Biochemist: How does a binder grip a surface where glutamates, which are costly to strip of water, lie among hydrophobic side chains and exposed backbone? That is the problem at this site on 4a-hydroxytetrahydrobiopterin dehydratase from Mesonia.

The target sequence: MSKLSETEINKRLEKLEGWQFEQNSIQTKFEFENFKETFSIMTRIAFEAEAQQHHPEWTNVFNTLSISLSTHDAGGVTEKDFKMAETIEKLIQTS

The starting minibinder, 87 residues long: GVREDIREAIRRLREELERLDAESARKPFRRLLEVAEDLERARTREEYREIKKKLKFIGYRYRGLDPELGRLVKVLFRAAEELLAAQ

Here is the predicted structure of the unmutated complex.
């Protein structure tokens, strides 16, 4: 999977509201209602990450979840990162 | 009643948009206003359910940015719940 150029990344981010390209990754943050809800959503994301064999770097503090996606082996952001971001968005939207 | 709460929320959203200058601050309120206007027009169970999902997601995405936004999301979500229950 080849690394996307910054131009390609920015073009795709036009259709992925709430995500930004920073520190060689695409990043977002959510604030849920409480810890139980946050952990439940993280569990659902974890199952999708395993299915795609592509795992996010993330930080959970109480009801907040910060997510960073990049592809280590490619040295940057790839199609896998955008696929996972779209999966995460859809999962949260349908929760 | 609940329809009055929706109209007041829309008025407050428009006031915030008139006051705010930066696009990053305006965007969350504009998104919420769009959904609030949809709620005002909505009439069916399916519409209320869809609107509740949109409100929940807007809250998840944006409520940490502005306390007034978070408050208005809750007002509108409860209004949508009440309208759905009345079906």
């Amino acid at each position: 999977m080849s690394k996307l150029s910054e131009t390609e990344i920015n073009k795709r981010l036009e259709k992925l509201e709430g995500w930004q390209f920073e520190q060689n990754s695409i990043q977002t943050k959510f604030e849920f209602e409480n810890f139980k809800e946050t952990f439940s959503i993280m569990t659902r994301i974890a199952f999708e990450a395993e299915a795609q064999q592509h795992h996010p770097e993330w930080t959970n503090v109480f009801n907040t979840l910060s997510i960073s996606l990049s592809t280590h082996d490619a040295g940057g952001v790839t199609e896998k990162d955008f696929k996972m971001a779209e999966t995460i968005e859809k999962l949260i939207q349908t929760s | 009643g609940v329809r009055e709460d929706i109209r007041e929320a829309i008025r407050r959203l428009r006031e915030e948009l008139e006051r705010l200058d930066a696009e990053s601050a305006r965007k969350p309120f504009r998104r919420l206003l769009e959904v609030a206007e949809d709620l005002e027009r909505a009439r069916t169970r399916e519409e209320y359910r869809e609107i509740k999902k949109k409100l929940k997601f807007i809250g998840y995405r944006y409520r940490g940015l502005d306390p007034e936004l978070g408050r208005l999301v809750k007002v509108l979500f409860r209004a949508a719940e009440e309208l759905l229950a009345a079906q």

Structural biologist: Every structure and binding effect here comes from computation, with nothing measured. The binder's third helix supplies most contacts, facing the target's Phe30 to Glu37 stretch and its C-terminal end. Helix 2 reaches target Glu17.

Biochemist: What does the binder mutation Phe57Tyr do, in helix 3?

Structural biologist: It is favored by the calculation and becomes the reference, the best design so far, on which the next step builds. The ring still lies against target Ile92 and Gln93, but trades contact with Phe30 for packing and a hydrogen bond with Glu89. The hydroxyl probably suits this boundary between nonpolar and acidic surface.

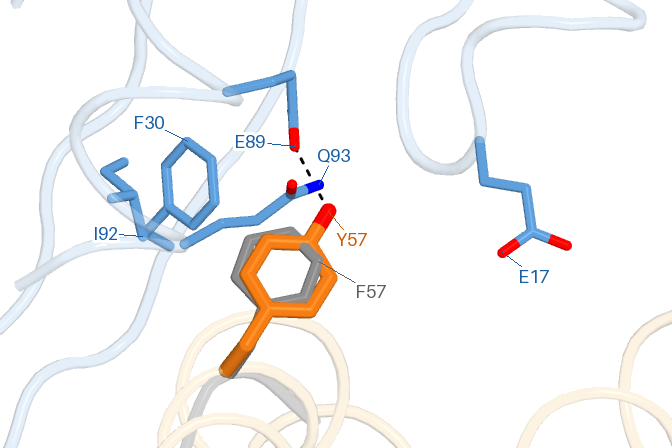
Phe57Tyr, with the old side chain gray, the new one orange and target residues, including Phe30, Glu89 and Ile92, blue. Dashes in these pictures mark polar contacts in a single prediction; a bond that most other predictions lack is treated as absent in the text.

Biochemist: And Lys56Arg, next door?

Structural biologist: It is predicted to be neutral, so lysine stays. Lysine donates a hydrogen bond to the backbone of target Ser95, whereas arginine only grazes that residue. Binder Tyr57 also loses its packing against target Glu89, yet neither loss carries an evident cost.

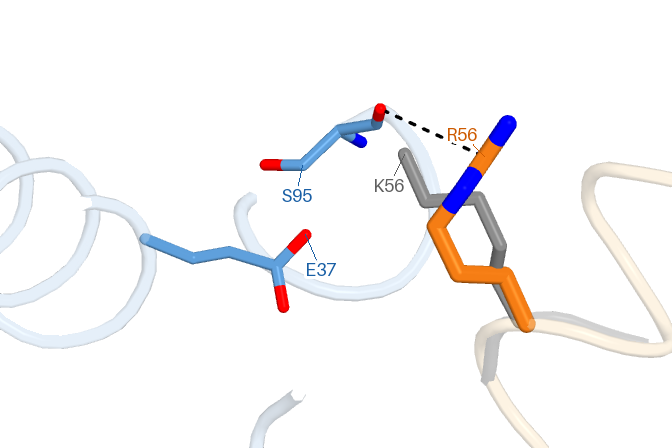
Lys56Arg beside target Glu37 and Ser95.

Biochemist: What about Arg61Asn, further along that helix?

Structural biologist: The calculation strongly disfavors it. Arginine hydrogen-bonds to the target's Thr28 and Gly18 backbone, rests against Gly18 and Phe30, and forms a salt bridge with Glu89. Short, uncharged asparagine presumably cannot span those partners, though the variant cannot be placed reliably enough to read its contacts.

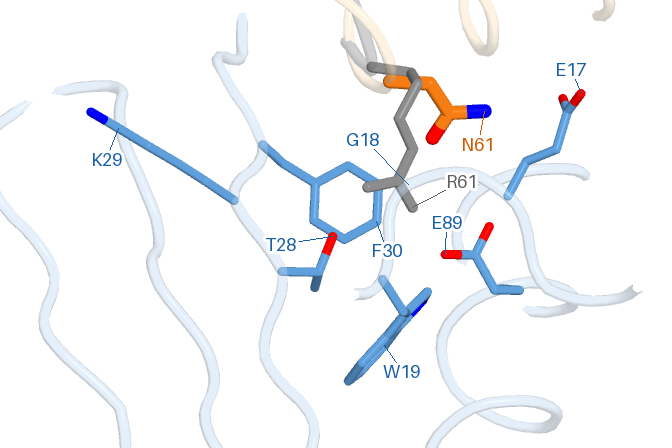
Arg61Asn laid onto the earlier design's pose, with target Gly18, Thr28, Phe30 and Glu89.

Biochemist: And Arg61Pro?

Structural biologist: It is predicted to be highly deleterious, and Arg61 stays. Again no trustworthy binding arrangement emerges. Proline lacks arginine's charge and hydrogen-bond donors, and may also distort the helix.

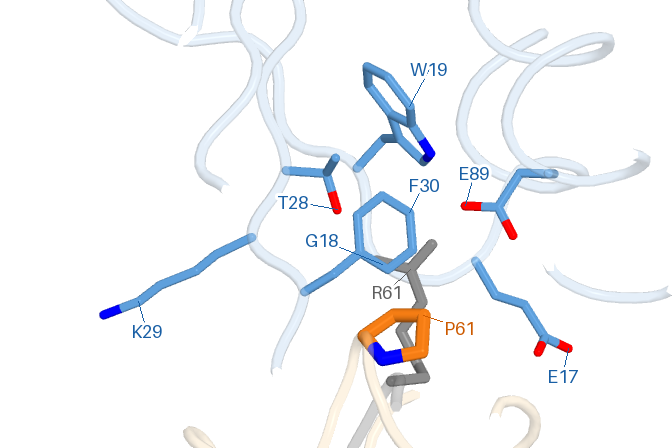
Arg61Pro near target Gly18, Thr28, Phe30 and Glu89.

Biochemist: How does Tyr57Asn fare?

Structural biologist: It is heavily disfavored. Asparagine loses the hydrogen bond to target Glu89 and hardly reaches Ile92 and Gln93. Binder Arg61 also lets go of its hydrogen bonds to target Gly18 and Thr28 and its contact with Phe30, gaining one with Glu17. The ring may therefore help position that arginine.

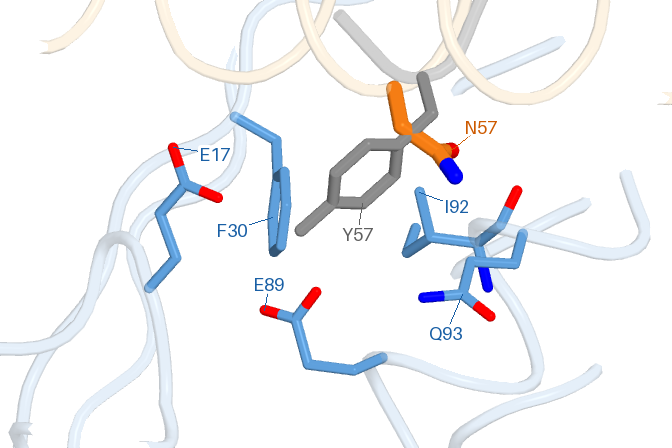
Tyr57Asn with target Glu89, Ile92 and Gln93.

Biochemist: What happens with Ala22Ser, in a loop, together with Tyr60Ala, in helix 3?

Structural biologist: The pair is predicted to be beneficial, and both enter the reference. Position 22 has no lasting target contact either way. Ala60 keeps the backbone-to-backbone hydrogen bond with target Glu31 and the packing against Phe32, but gives up tyrosine's contacts with Glu37 and Ile92. Binder Lys56 gains a salt bridge to that glutamate. Removing the ring may free Glu37 for a charged partner, but this step cannot separate the two mutations.

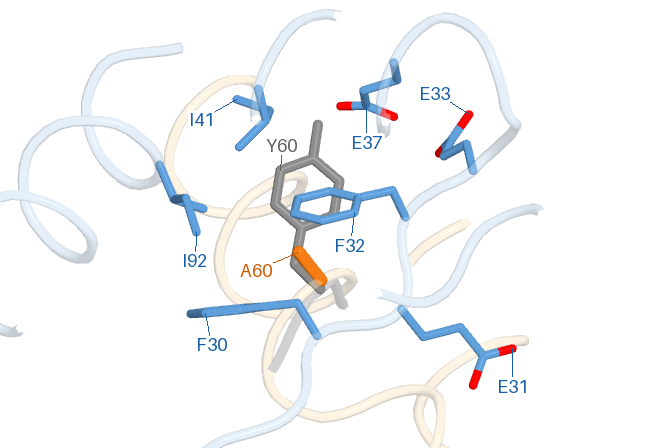
Tyr60Ala with target Glu31, Phe32, Glu37 and Ile92.

Biochemist: What of Asp66Ser, in the loop after helix 3?

Structural biologist: The calculation is indifferent, and the reference stands. Neither residue steadily engages the target, and binder Tyr62 loses its packing against target Glu17 without apparent penalty.

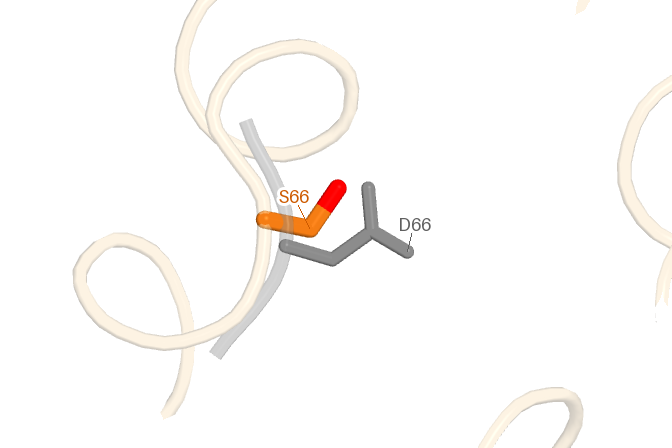
Asp66Ser, with no target residue close enough to draw.

Biochemist: How about Tyr57Lys?

Structural biologist: It is strongly disfavored by the calculation. Lysine makes a salt bridge with target Glu89 and touches Gln93, but loses Ile92. Around target Glu17, binder Lys27 and Arg61 gain polar contacts while Tyr62 loses packing. Apparently the added charge pairs cannot replace an aromatic ring against Ile92.

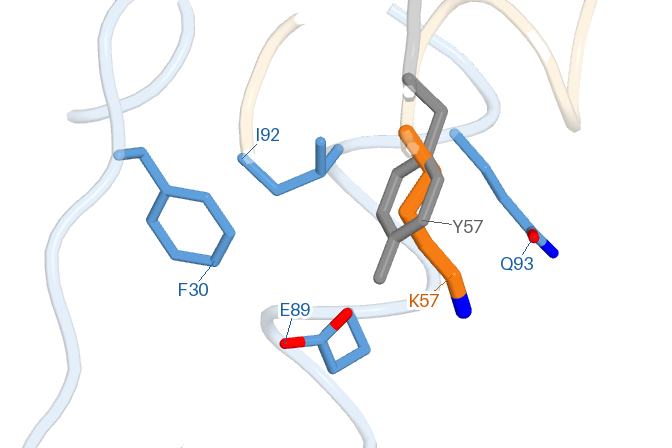
Tyr57Lys among target Phe30, Glu89, Ile92 and Gln93.

Biochemist: And Arg63Tyr, late in helix 3?

Structural biologist: The predicted effect is severely deleterious. Arginine hydrogen-bonds to the backbone of target Glu31 and pairs with Glu33; tyrosine retains only the packing against Glu31. Losing both polar interactions is the likely cause.

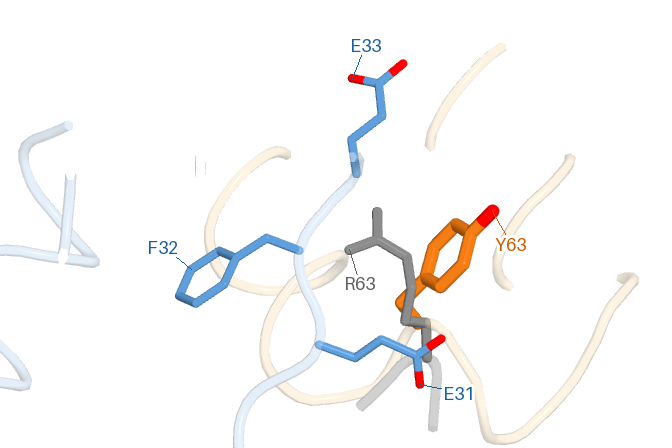
Arg63Tyr beside target Glu31, Phe32 and Glu33.

Biochemist: What does Phe77Arg do, in helix 4?

Structural biologist: The calculation favors it, and it joins the reference. Phenylalanine has no stable target contact, whereas arginine forms salt bridges with target Glu33 and Glu37. Binder Arg63 and Lys56 lose their respective bridges to those residues, although Lys56 now packs against Glu37. Binder Lys27 also pairs with target Glu17, and binder Lys53 meets target Thr94. One guanidinium serving two carboxylates plausibly drives the gain.

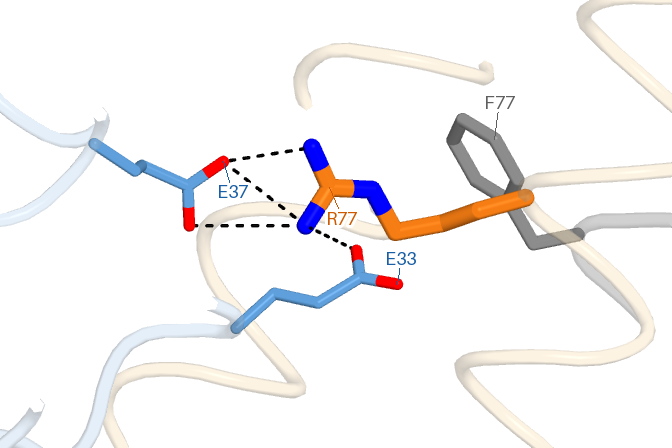
Phe77Arg with target Glu33 and Glu37.

Biochemist: And Val35Ala, in helix 2?

Structural biologist: It is predicted to be neutral and is not kept. Neither side chain makes a persistent contact with the target.

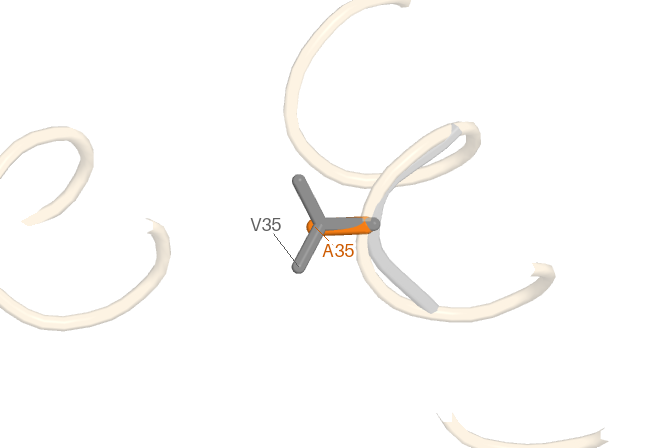
Val35Ala, with no target residue near enough to show.

Biochemist: What comes of Ala60Tyr, restoring the original residue?

Structural biologist: It is disfavored, so alanine remains. Tyrosine regains its hydrogen bond to target Glu37 and its packing against Glu37 and Ile92, and binder Arg63 recovers its bridge to target Glu33. However, binder Lys27, Lys53 and Lys56 lose contacts with target Glu17, Thr94 and Glu37, respectively. With binder Ser22 unchanged, this isolates a preference for alanine in the current reference, perhaps because the ring displaces more useful interactions.

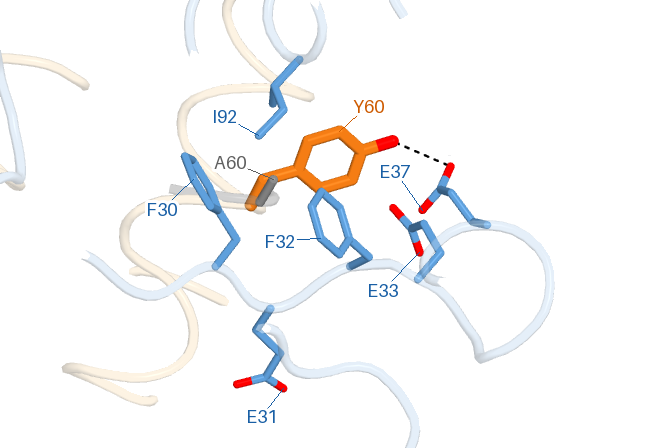
Ala60Tyr with target Glu31, Phe32, Glu37 and Ile92.

Biochemist: How does Arg63Asn compare with the reference?

Structural biologist: It is predicted to be deleterious. Asparagine keeps the packing and backbone hydrogen bond at target Glu31, but no longer reaches Phe32 or Glu33, so length seems to matter. Keeping that bond may explain why it suffers less than tyrosine, though the references differ.

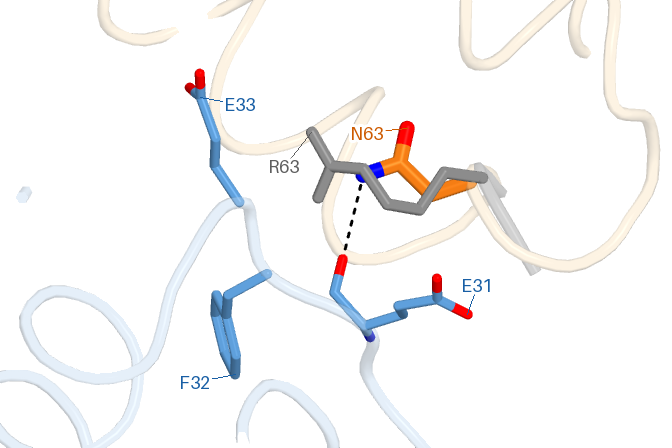
Arg63Asn beside target Glu31, Phe32 and Glu33.

Biochemist: What about Ala86Arg, in helix 4?

Structural biologist: It is neither favored nor disfavored, and alanine stays. Neither residue holds a target contact, which suggests that positive charge adds little without a partner.

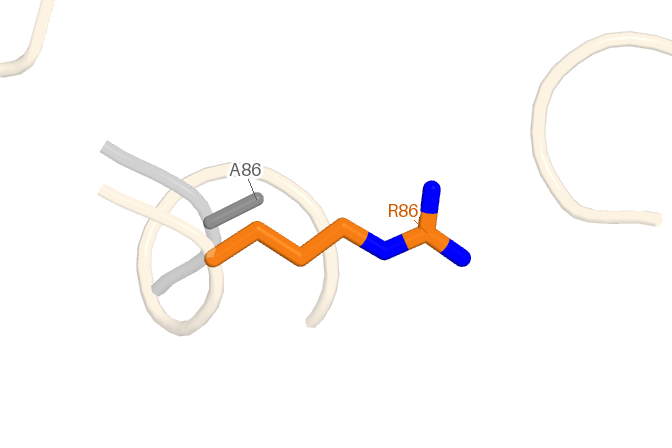
Ala86Arg, with no target residue within drawing range.

Biochemist: And Tyr57Lys, now with Arg77 present?

Structural biologist: Once more it is predicted to be strongly deleterious. Lysine pairs with target Glu89 and lies against it and Gln93, but again misses Ile92. Binder Lys53 shifts from target Thr94 to Gln93, binder Lys56 leaves target Glu37, and binder Arg61 gains a bond to the target's Glu17 backbone. The ring appears important in both backgrounds.

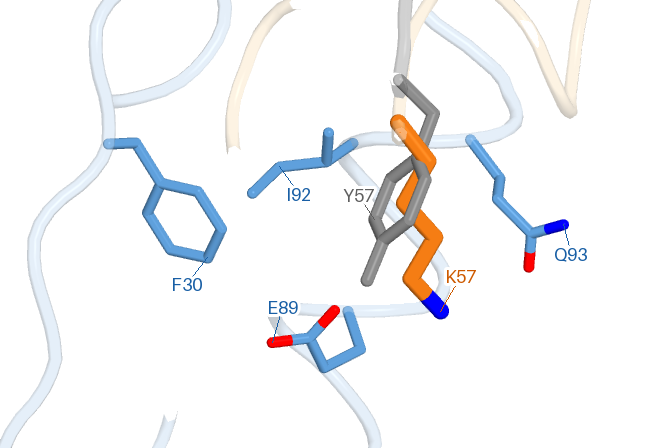
Tyr57Lys with target Phe30, Glu89, Ile92 and Gln93.

Biochemist: What about Arg7Ala, in helix 1, combined with Val35Ala?

Structural biologist: This step comes out neutral in the calculation, and neither mutation is carried forward. Both positions lack steady target contacts before and after.

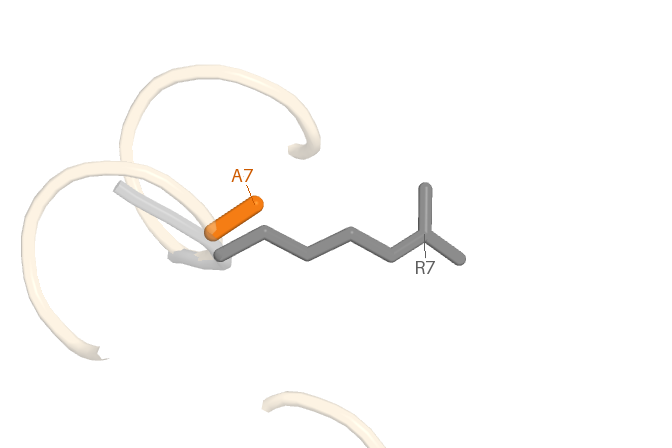
Arg7Ala, with no target residue close enough to appear.

Biochemist: Which design is best overall?

Structural biologist: The one carrying Ala22Ser, Phe57Tyr, Tyr60Ala and Phe77Arg. The calculation strongly favors it over the start, and its interface is predicted with confidence.

Its sequence: GVREDIREAIRRLREELERLDSESARKPFRRLLEVAEDLERARTREEYREIKKKLKYIGARYRGLDPELGRLVKVLRRAAEELLAAQ

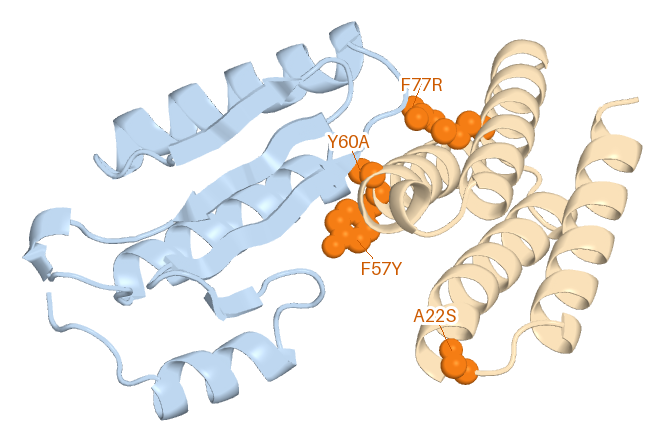
The whole final complex, with the target pale blue, the binder pale orange and side chains that differ from the start as orange spheres.

Biochemist: So what does this target want from a binder?

Structural biologist: The predictions favor an aromatic ring at binder position 57, preferably tyrosine, covering target Ile92 and hydrogen-bonding to Glu89. They favor arginine at three binder positions: 61, reaching target Gly18, Thr28, Phe30 and Glu89; 63, lying along target Glu31 to Glu33; and 77, bridging target Glu33 and Glu37. At binder position 60, small alanine is preferred to tyrosine and keeps the backbone hydrogen bond. Binder Lys27, Arg31 and Tyr62 surround target Glu17, though no step tests them.

The predictions argue against asparagine or lysine at 57, asparagine or proline at 61, and tyrosine or asparagine at 63. Mutations away from the interface show no predicted benefit on their own, and added positive charge is favored where it meets carboxylates without sacrificing aromatic packing against the target.